Mutating an antibody Fv against an OmpA family protein

The target was an OmpA family protein from an Actinomycetes bacterium, possibly a single domain of it.

Target sequence: MSSVLIKQIKRTVRFAPLSAQLDAESTQILASAAKLVPKLATQVKVRAVGYVQPSALHGNDISLSTKRAHVVVAALRDKGIEGTYSVSGRELAAQRGAEARRVDITISFTATG

Starting Fv, with the heavy and light chains each numbered sequentially: VH: DVQLKQSGPGLVQPSQSLSITCTVSGFSLSDYAVHWVRQSPGKGLEWLGVILYDGDKRYNAAFISRLTISKDNSKSQVFFKMNSLQANDTGIYYCGRAGPRFEMDYWGQGTSVTVSS VL: DIQMTQTTSSLSASLGDRVTISCRASQDVFDELNWYQQKPDGTVKLLIYYDNDLHSGVPSRFSGSGSGTDYSLTISNLEQEDIATYFCQQTESIPFTFGGGTKLEIK

A model of the two together, with the target as the first chain:
């Protein structure tokens, strides 16, 4: 009859140096992503992975990357995305700058095709 | 244009060291990490390690005791040194630039390495 | 370490065909999955990263799909220059392991 499809929404938000505060652009990206999740979607899973530019205070790097991911998750919950959330932080980044100061988001859900 | 150019092929005797220089252009080593991988008939493609833009390094645990990656940002050069080579270290060694998800978005031409028995 | 498996080591197809190459990870890699093309002369190029993002300059006949542990590279409308060996790689966790490769030949 109808097929069940796994859908994914992938987004990235970026941060200023040493900050976990969402700016207006990031807030808009998250709002736009949240609108793509149907109200009746099931098996909703959100994965947020934070990044940080390495610093001389290495012990704080994992804390900042994790805090960035938590801030993003909190924003998505506030927009009504109900589901299972996975938050992690990484201490590595492949490129300096904005790519080292980001959170990658994947929202997965089941929809009836 | 992004390029990574590697030093030429090498013949290495058992128990000796391998040194390869990867000279980059079109990007700064202070902005991008650089990977090293190798390809061998027995093990295919193997990731060996990465040097990050800030100079920090990560190594495949299987190689960490004999592998050193370093760089000189001002010369745009990344250096690969592996000690105690054996016959099964024969293969083609590549450097590559890391994209934002650690994908190797540009590869060097490869350095063919033969370890004679 | 995460093991990457490409069970098909070689594959023959005709020009114009649609070809799918499979890659399986030993555990979830959360779409941190890349595809590379190695030409017979040894040159290697990135095709796809982050499961389904097309690298700059790569023809749109290449596409990636999958999730979790199961991923695929699809080449539509196969062309002569697509003769190559295709490798998957995960970049979820160090060491960033590769699949064994799938050699594509044209009949």
């Amino acid at each position: 009859m109808s097929s069940v499809l796994i859908k994914q929404i992938k987004r990235t938000v970026r941060f200023a140096p040493l900050s976990a505060q969402l700016d207006a652009e990031s807030t808009q990206i998250l709002a736009s992503a949240a609108k793509l999740v149907p109200k009746l979607a099931t098996q909703v899973k959100v994965r947020a992975v934070g990044y940080v530019q390495p610093s001389a205070l290495h012990g704080n790097d994992i804390s900042l990357s994790t805090k960035r991911a938590h801030v993003v998750v909190a924003a998505l919950r506030d927009k009504g995305i109900e589901g299972t959330y996975s938050v992690s932080g990484r201490e590595l980044a492949a490129q300096r700058g904005a790519e080292a100061r980001r959170v990658d988001i994947t929202i997965s859900f089941t929809a009836t095709g | 244009d992004v390029q990574l150019k590697q030093s030429g092929p090498g013949l290495v005797q058992p128990s000796q060291s391998l040194s390869i220089t990867c000279t980059v252009s079109g990007f700064s080593l202070s902005d991008y990490a650089v990977h090293w991988v190798r390809q061998s008939p027995g093990k295919g493609l193997e990731w060996l390690g990465v040097i990050l833009y800030d100079g920090d390094k990560r190594y495949n645990a299987a190689f960490i005791s004999r592998l050193t990656i370093s760089k000189d940002n001002s010369k745009s050069q990344v250096f690969f040194k592996m000690n105690s080579l054996q016959a099964n270290d024969t293969g083609i060694y590549y450097c590559g630039r890391a994209g934002p998800r650690f994908e190797m978005d540009y590869w060097g031409q490869g350095t063919s390495v033969t370890v004679s028995s | 370490d995460i093991q990457m498996t490409q069970t098909t080591s070689s594959l023959s197809a005709s020009l114009g065909d649609r070809v799918t190459i499979s890659c399986r990870a030993s555990q979830d890699v959360f779409d941190e999955l890349n595809w590379y093309q190695q030409k017979p002369d040894g040159t290697v190029k990135l095709l796809i990263y982050y499961d389904n993002d097309l690298h700059s300059g790569v023809p749109s006949r290449f596409s990636g799909s999958g999730s979790g542990t199961d991923y695929s590279l699809t080449i539509s409308n196969l062309e002569q220059e697509d003769i190559a060996t295709y490798f998957c790689q995960q970049t979820e966790s160090i060491p960033f392991t590769f699949g064994g490769g799938t050699k594509l030949e044209i009949k």

Every structure and binding effect described here was predicted by computation, not measured.

The first variant changed light Y to H at position 50, in CDR-L2. The tyrosine had rested against target K10, hydrogen bonded to it through the backbone, and also bonded to target T106. The variant scored above the starting design and became the running best. Histidine gave up T106 but added a further hydrogen bond to K10, while light E32 gained a salt bridge to target R90. A ring nitrogen able to accept a bond from lysine may explain the gain.

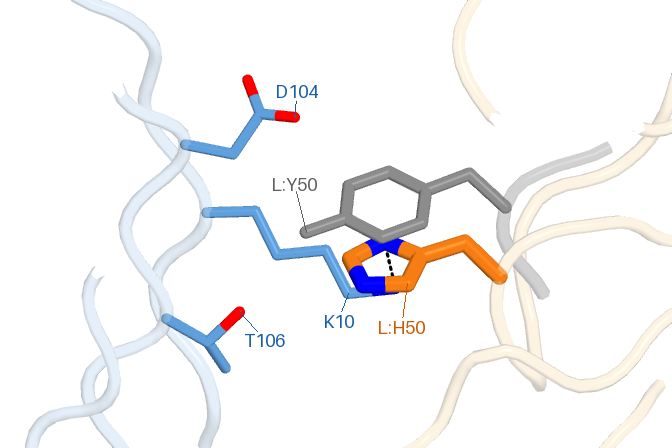
Light Y to H at position 50 near target K10, D104 and T106, with the old side chain gray, the new one orange and target residues blue. Each close-up shows one of several predicted models, with close polar atoms joined by dashes; the text goes by what most predictions agree on, which may be fewer bonds.

Next came light F to Q at position 30, where the CDR-L1 phenylalanine lay against target R47. This scored level with the running best and was not kept. Glutamine held the contact and added a hydrogen bond to R47, perhaps an even trade for the lost ring.

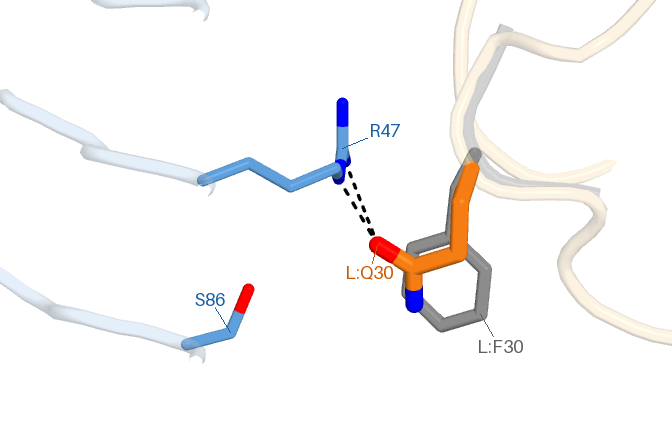
Light F to Q at position 30, with target R47 and S86.

One variant combined heavy Y to F at position 32 with light D to A at position 31. The tyrosine had leaned on target Q95, and the aspartate had hydrogen bonded to target Q8. The pair was predicted to destabilize the complex and was dropped. Phenylalanine still met Q95, but alanine only grazed Q8 and K10, and light H50 and N52 each lost a hydrogen bond to that target strand. The thinner polar network may have mattered, though neither mutation was tested alone.

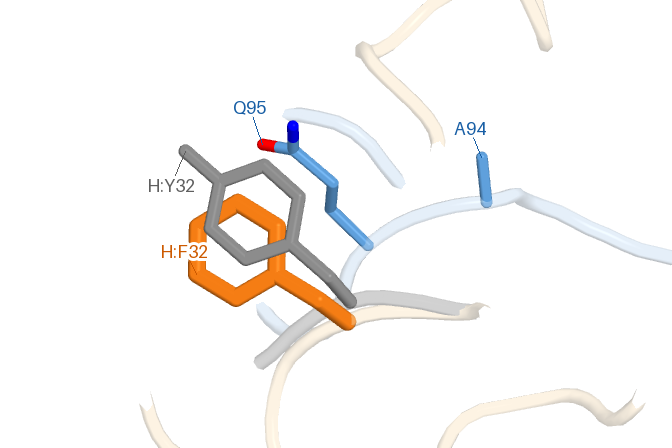
Heavy Y to F at position 32, with target A94 and Q95.

Light N to L at position 52 was paired with light T to Y at position 91. The asparagine had hydrogen bonded to target Q8 and K10, whereas the threonine scarcely reached target R90. The variant scored below the running best. Light Y91 made a backbone hydrogen bond to R90, but leucine offered K10 only nonpolar contact, and light D53 lost its salt bridge to that lysine. Leaving K10 short of polar partners is a plausible cost, although the tyrosine could share the blame.

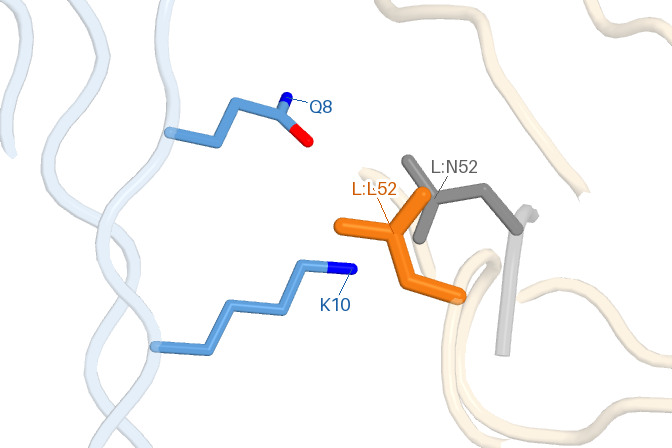
Light N to L at position 52, with target Q8 and K10.

The following variant carried heavy A to Y at position 33 and heavy Y to H at position 53. The alanine had sat against target A94, joined backbone to backbone, and the CDR-H2 tyrosine had covered the target loop at A94, Q95 and R96. It scored far below the running best, with no reliable binding arrangement. A bulky ring at heavy 33 could crowd the backbone pairing, and histidine could cover the loop less well, but the effects cannot be separated.

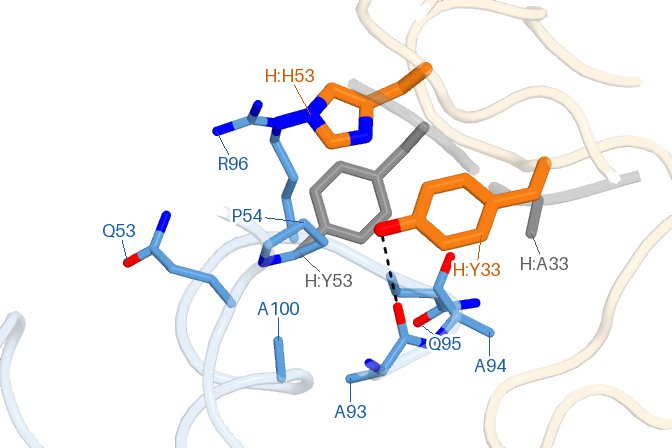
Heavy Y to H at position 53 and A to Y at position 33, beside target Q53, P54, A93 to R96 and A100.

In CDR-H3, heavy F to W at position 102 enlarged a ring that rested on target L92, A93 and A94. Predicted stability was about unchanged, so phenylalanine stayed. Tryptophan touched the same residues, suggesting that this nonpolar patch accepts a larger ring without rewarding it.

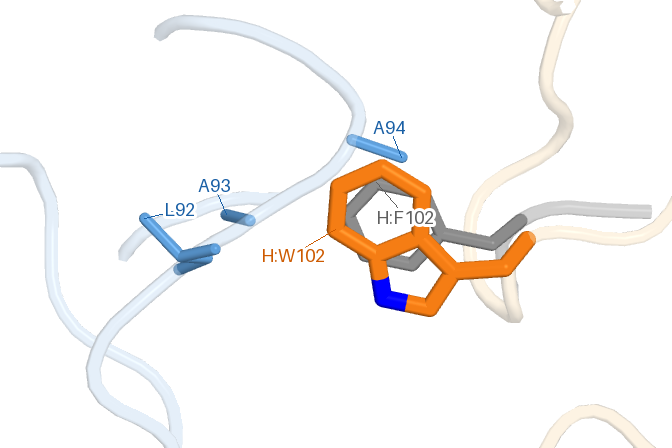
Heavy F to W at position 102, with target L92, A93 and A94.

Heavy A to R at position 98 replaced a small CDR-H3 residue that just brushed target A94 and Q95. The mutation was predicted to destabilize the complex severely, and no dependable structure emerged. There is probably too little room beside the target loop for a long, charged side chain.

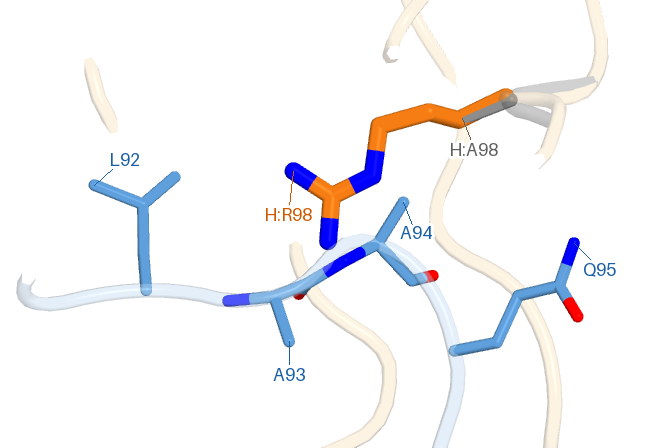
Heavy A to R at position 98, overlaid on the earlier design's pose, with target L92 to Q95.

Heavy Y to L at position 53 was tried alone, again replacing the ring over target A94, Q95 and R96. It scored far below the running best. Leucine kept those contacts and reached target P54, so the contacts alone do not explain so large a fall. The broad, flat tyrosine may fit the loop better. Across the interface, light E32 also lost its salt bridge to target R90 and approached the like-charged target D104.

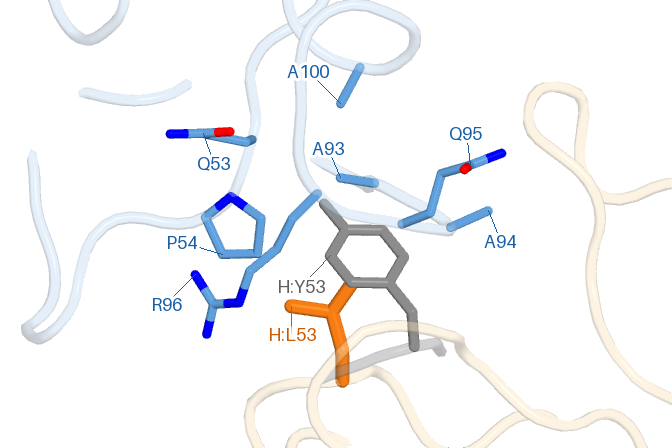
Heavy Y to L at position 53, with target Q53, P54, A93 to R96 and A100.

Then came heavy R to K at position 101, in CDR-H3, where arginine lay against target D104 and formed a salt bridge with it. The mutation was predicted to stabilize the complex, and this variant became the running best. Lysine retained the salt bridge and added a hydrogen bond to target Y51, despite sitting near the positive target R102. Its compact charged tip may fit more neatly between these strand residues.

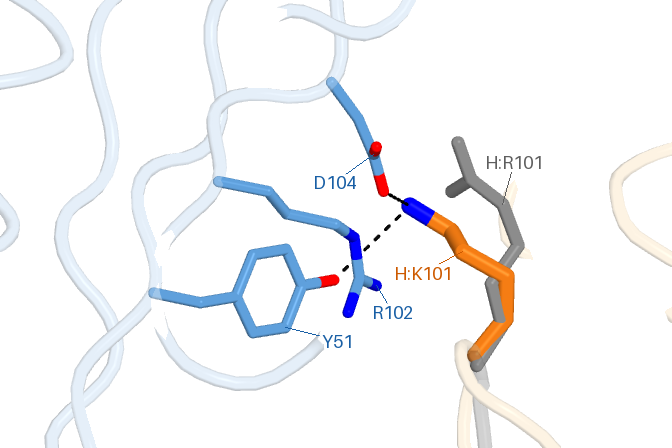
Heavy R to K at position 101, with target Y51, R102 and D104.

Heavy P to V at position 100 was combined with heavy K to Y at position 101. The proline backbone had hydrogen bonded to target R102, and the lysine had engaged target Y51 and D104. This variant scored below the running best. Valine preserved the backbone bond and touched target Q95 and E99, but tyrosine made only glancing contact with D104. Losing the salt bridge is a likely cause, though removing proline may also have loosened CDR-H3.

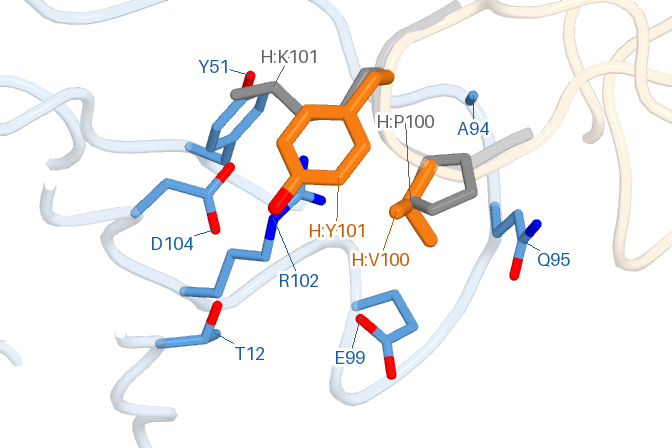
Heavy P to V at position 100 and K to Y at position 101, with target T12, Y51, A94, Q95, E99, R102 and D104.

Heavy F to V at position 102 put a smaller side chain where the ring met target L92, A93 and A94. The variant scored far below the running best, and the Fv could not be placed with confidence. Since tryptophan was tolerated, the patch seems to need a large surface that valine cannot supply.

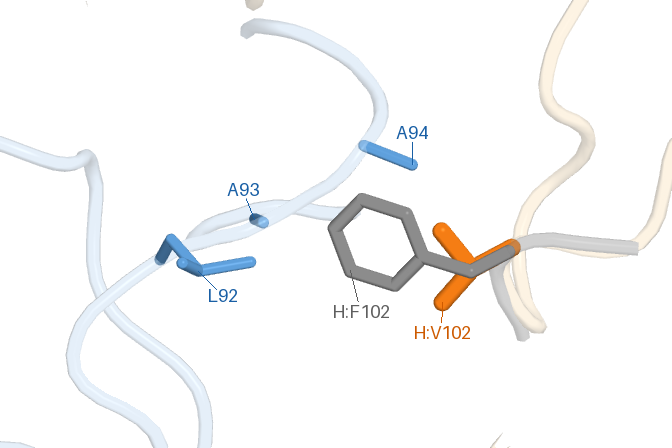
Heavy F to V at position 102, overlaid on the earlier design's pose, with target L92, A93 and A94.

Heavy L to F at position 52 altered a CDR-H2 residue in faint contact with target P54, L92 and A93. It scored about even with the running best and was not adopted. The ring settled onto L92 and A93, but heavy R58 lost contact with L92 and heavy A98 lost a backbone bond to target Q95. Gains and losses may have cancelled.

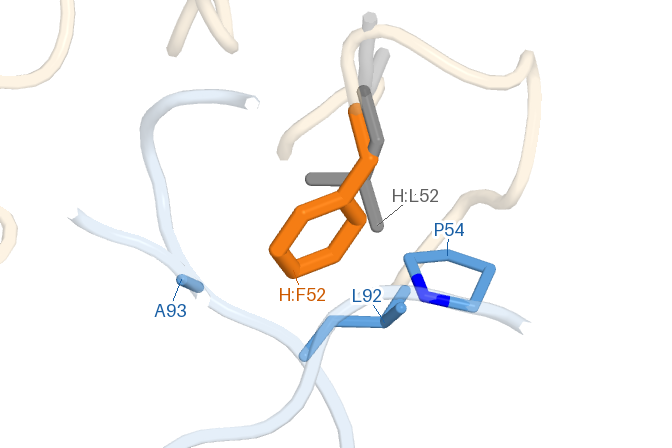
Heavy L to F at position 52, with target P54, L92 and A93.

Light F to I at position 30 revisited the ring lying against target R47. This was predicted to destabilize the complex. Isoleucine still touched R47, but light E92 lost its salt bridge to that arginine. Phenylalanine and glutamine both have flat groups that can lie along arginine, which the branched isoleucine may be unable to match.

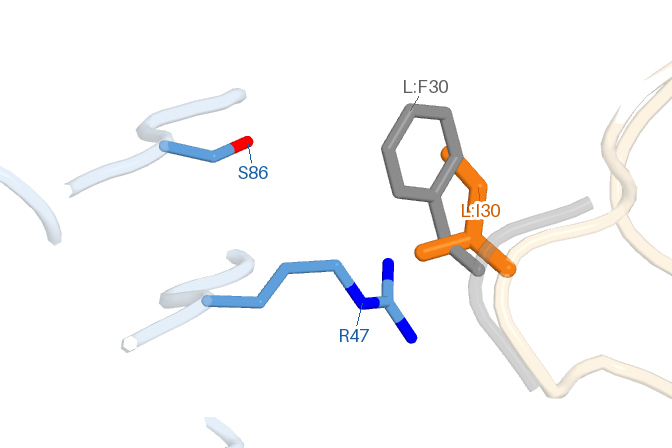
Light F to I at position 30, with target R47 and S86.

Another variant joined heavy Y to F at position 32 with heavy Y to E at position 53. The former tyrosine had touched target Q95, and the latter had spanned target Q53, P54 and A94 to R96. The pair scored far below the running best and gave no trustworthy model of the complex. Given the leucine result, losing heavy Y53 is the stronger suspect, but the other mutation cannot be cleared.

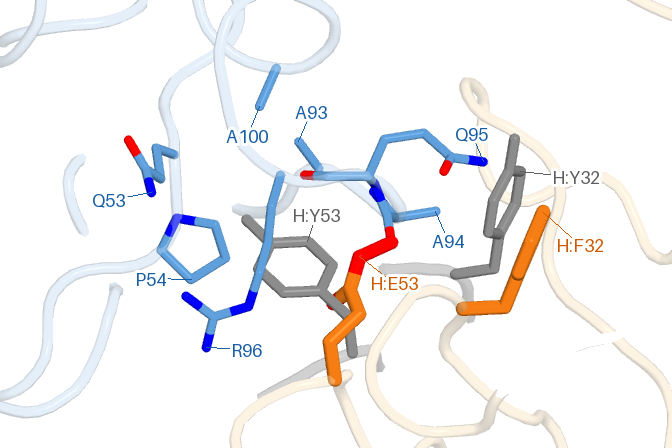
Heavy Y to E at position 53 and Y to F at position 32, beside target Q53, P54, A93 to R96 and A100.

Heavy R to M at position 58 replaced a CDR-H2 arginine that formed a salt bridge with target E91 and lay along target L92. A large destabilization was predicted. Methionine kept the L92 contact but could not pair with E91, which points to the charge as the important feature.

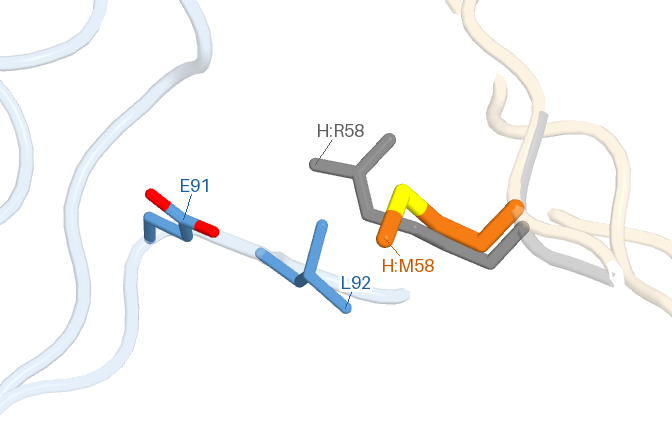
Heavy R to M at position 58, with target E91 and L92.

Light D to N at position 31 came together with light F to Y at position 96. The aspartate had hydrogen bonded to target Q8, while the CDR-L3 phenylalanine had no consistent target contact. The variant scored above the running best and replaced it. Asparagine merely skimmed Q8, tyrosine just reached target L92, and heavy D54 gained contact with target P54. These small shifts do not clearly explain the gain, and neither mutation can be credited alone.

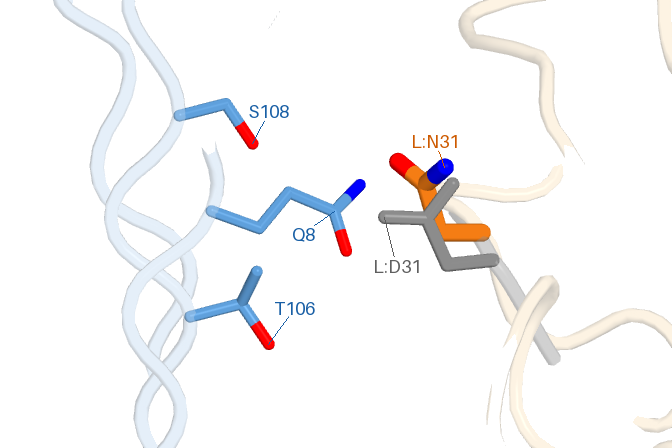
Light D to N at position 31, with target Q8, T106 and S108.

That variant was the best overall, scoring far above the start with a confidently predicted interface. It carried heavy R to K at position 101 and, in the light chain, D to N at position 31, Y to H at position 50 and F to Y at position 96.

Final sequence: VH: DVQLKQSGPGLVQPSQSLSITCTVSGFSLSDYAVHWVRQSPGKGLEWLGVILYDGDKRYNAAFISRLTISKDNSKSQVFFKMNSLQANDTGIYYCGRAGPKFEMDYWGQGTSVTVSS VL: DIQMTQTTSSLSASLGDRVTISCRASQDVFNELNWYQQKPDGTVKLLIYHDNDLHSGVPSRFSGSGSGTDYSLTISNLEQEDIATYFCQQTESIPYTFGGGTKLEIK

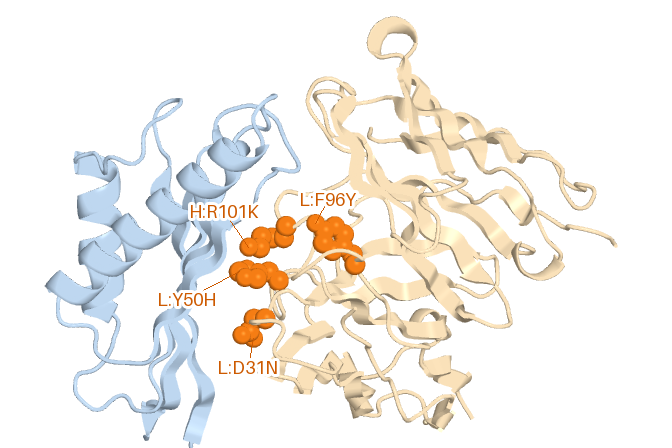
The whole final complex, with the target pale blue, the binder pale orange and side chains that differ from the start as orange spheres.

The predictions favor a binder that grips the target loop from E91 to R96. That means tyrosine at heavy 53, a large aromatic at heavy 102 and arginine at heavy 58 to pair with target E91. They also favor keeping alanine at heavy 98 and, less certainly, at heavy 33, whose backbone joins that of heavy D31 in bonding to the loop.

On the target's strands, the predictions favor lysine at heavy 101 for Y51 and D104, and histidine at light 50 with polar neighbors at light 52 and 53 around K10. Target R47 suits phenylalanine or glutamine at light 30, with light E92 bridging to it and to target R90. The changes to avoid are shrinking or replacing the aromatics at heavy 53 and 102, crowding the loop, placing isoleucine against R47, and trading charged partners for uncharged bulk at heavy 58 and probably heavy 101.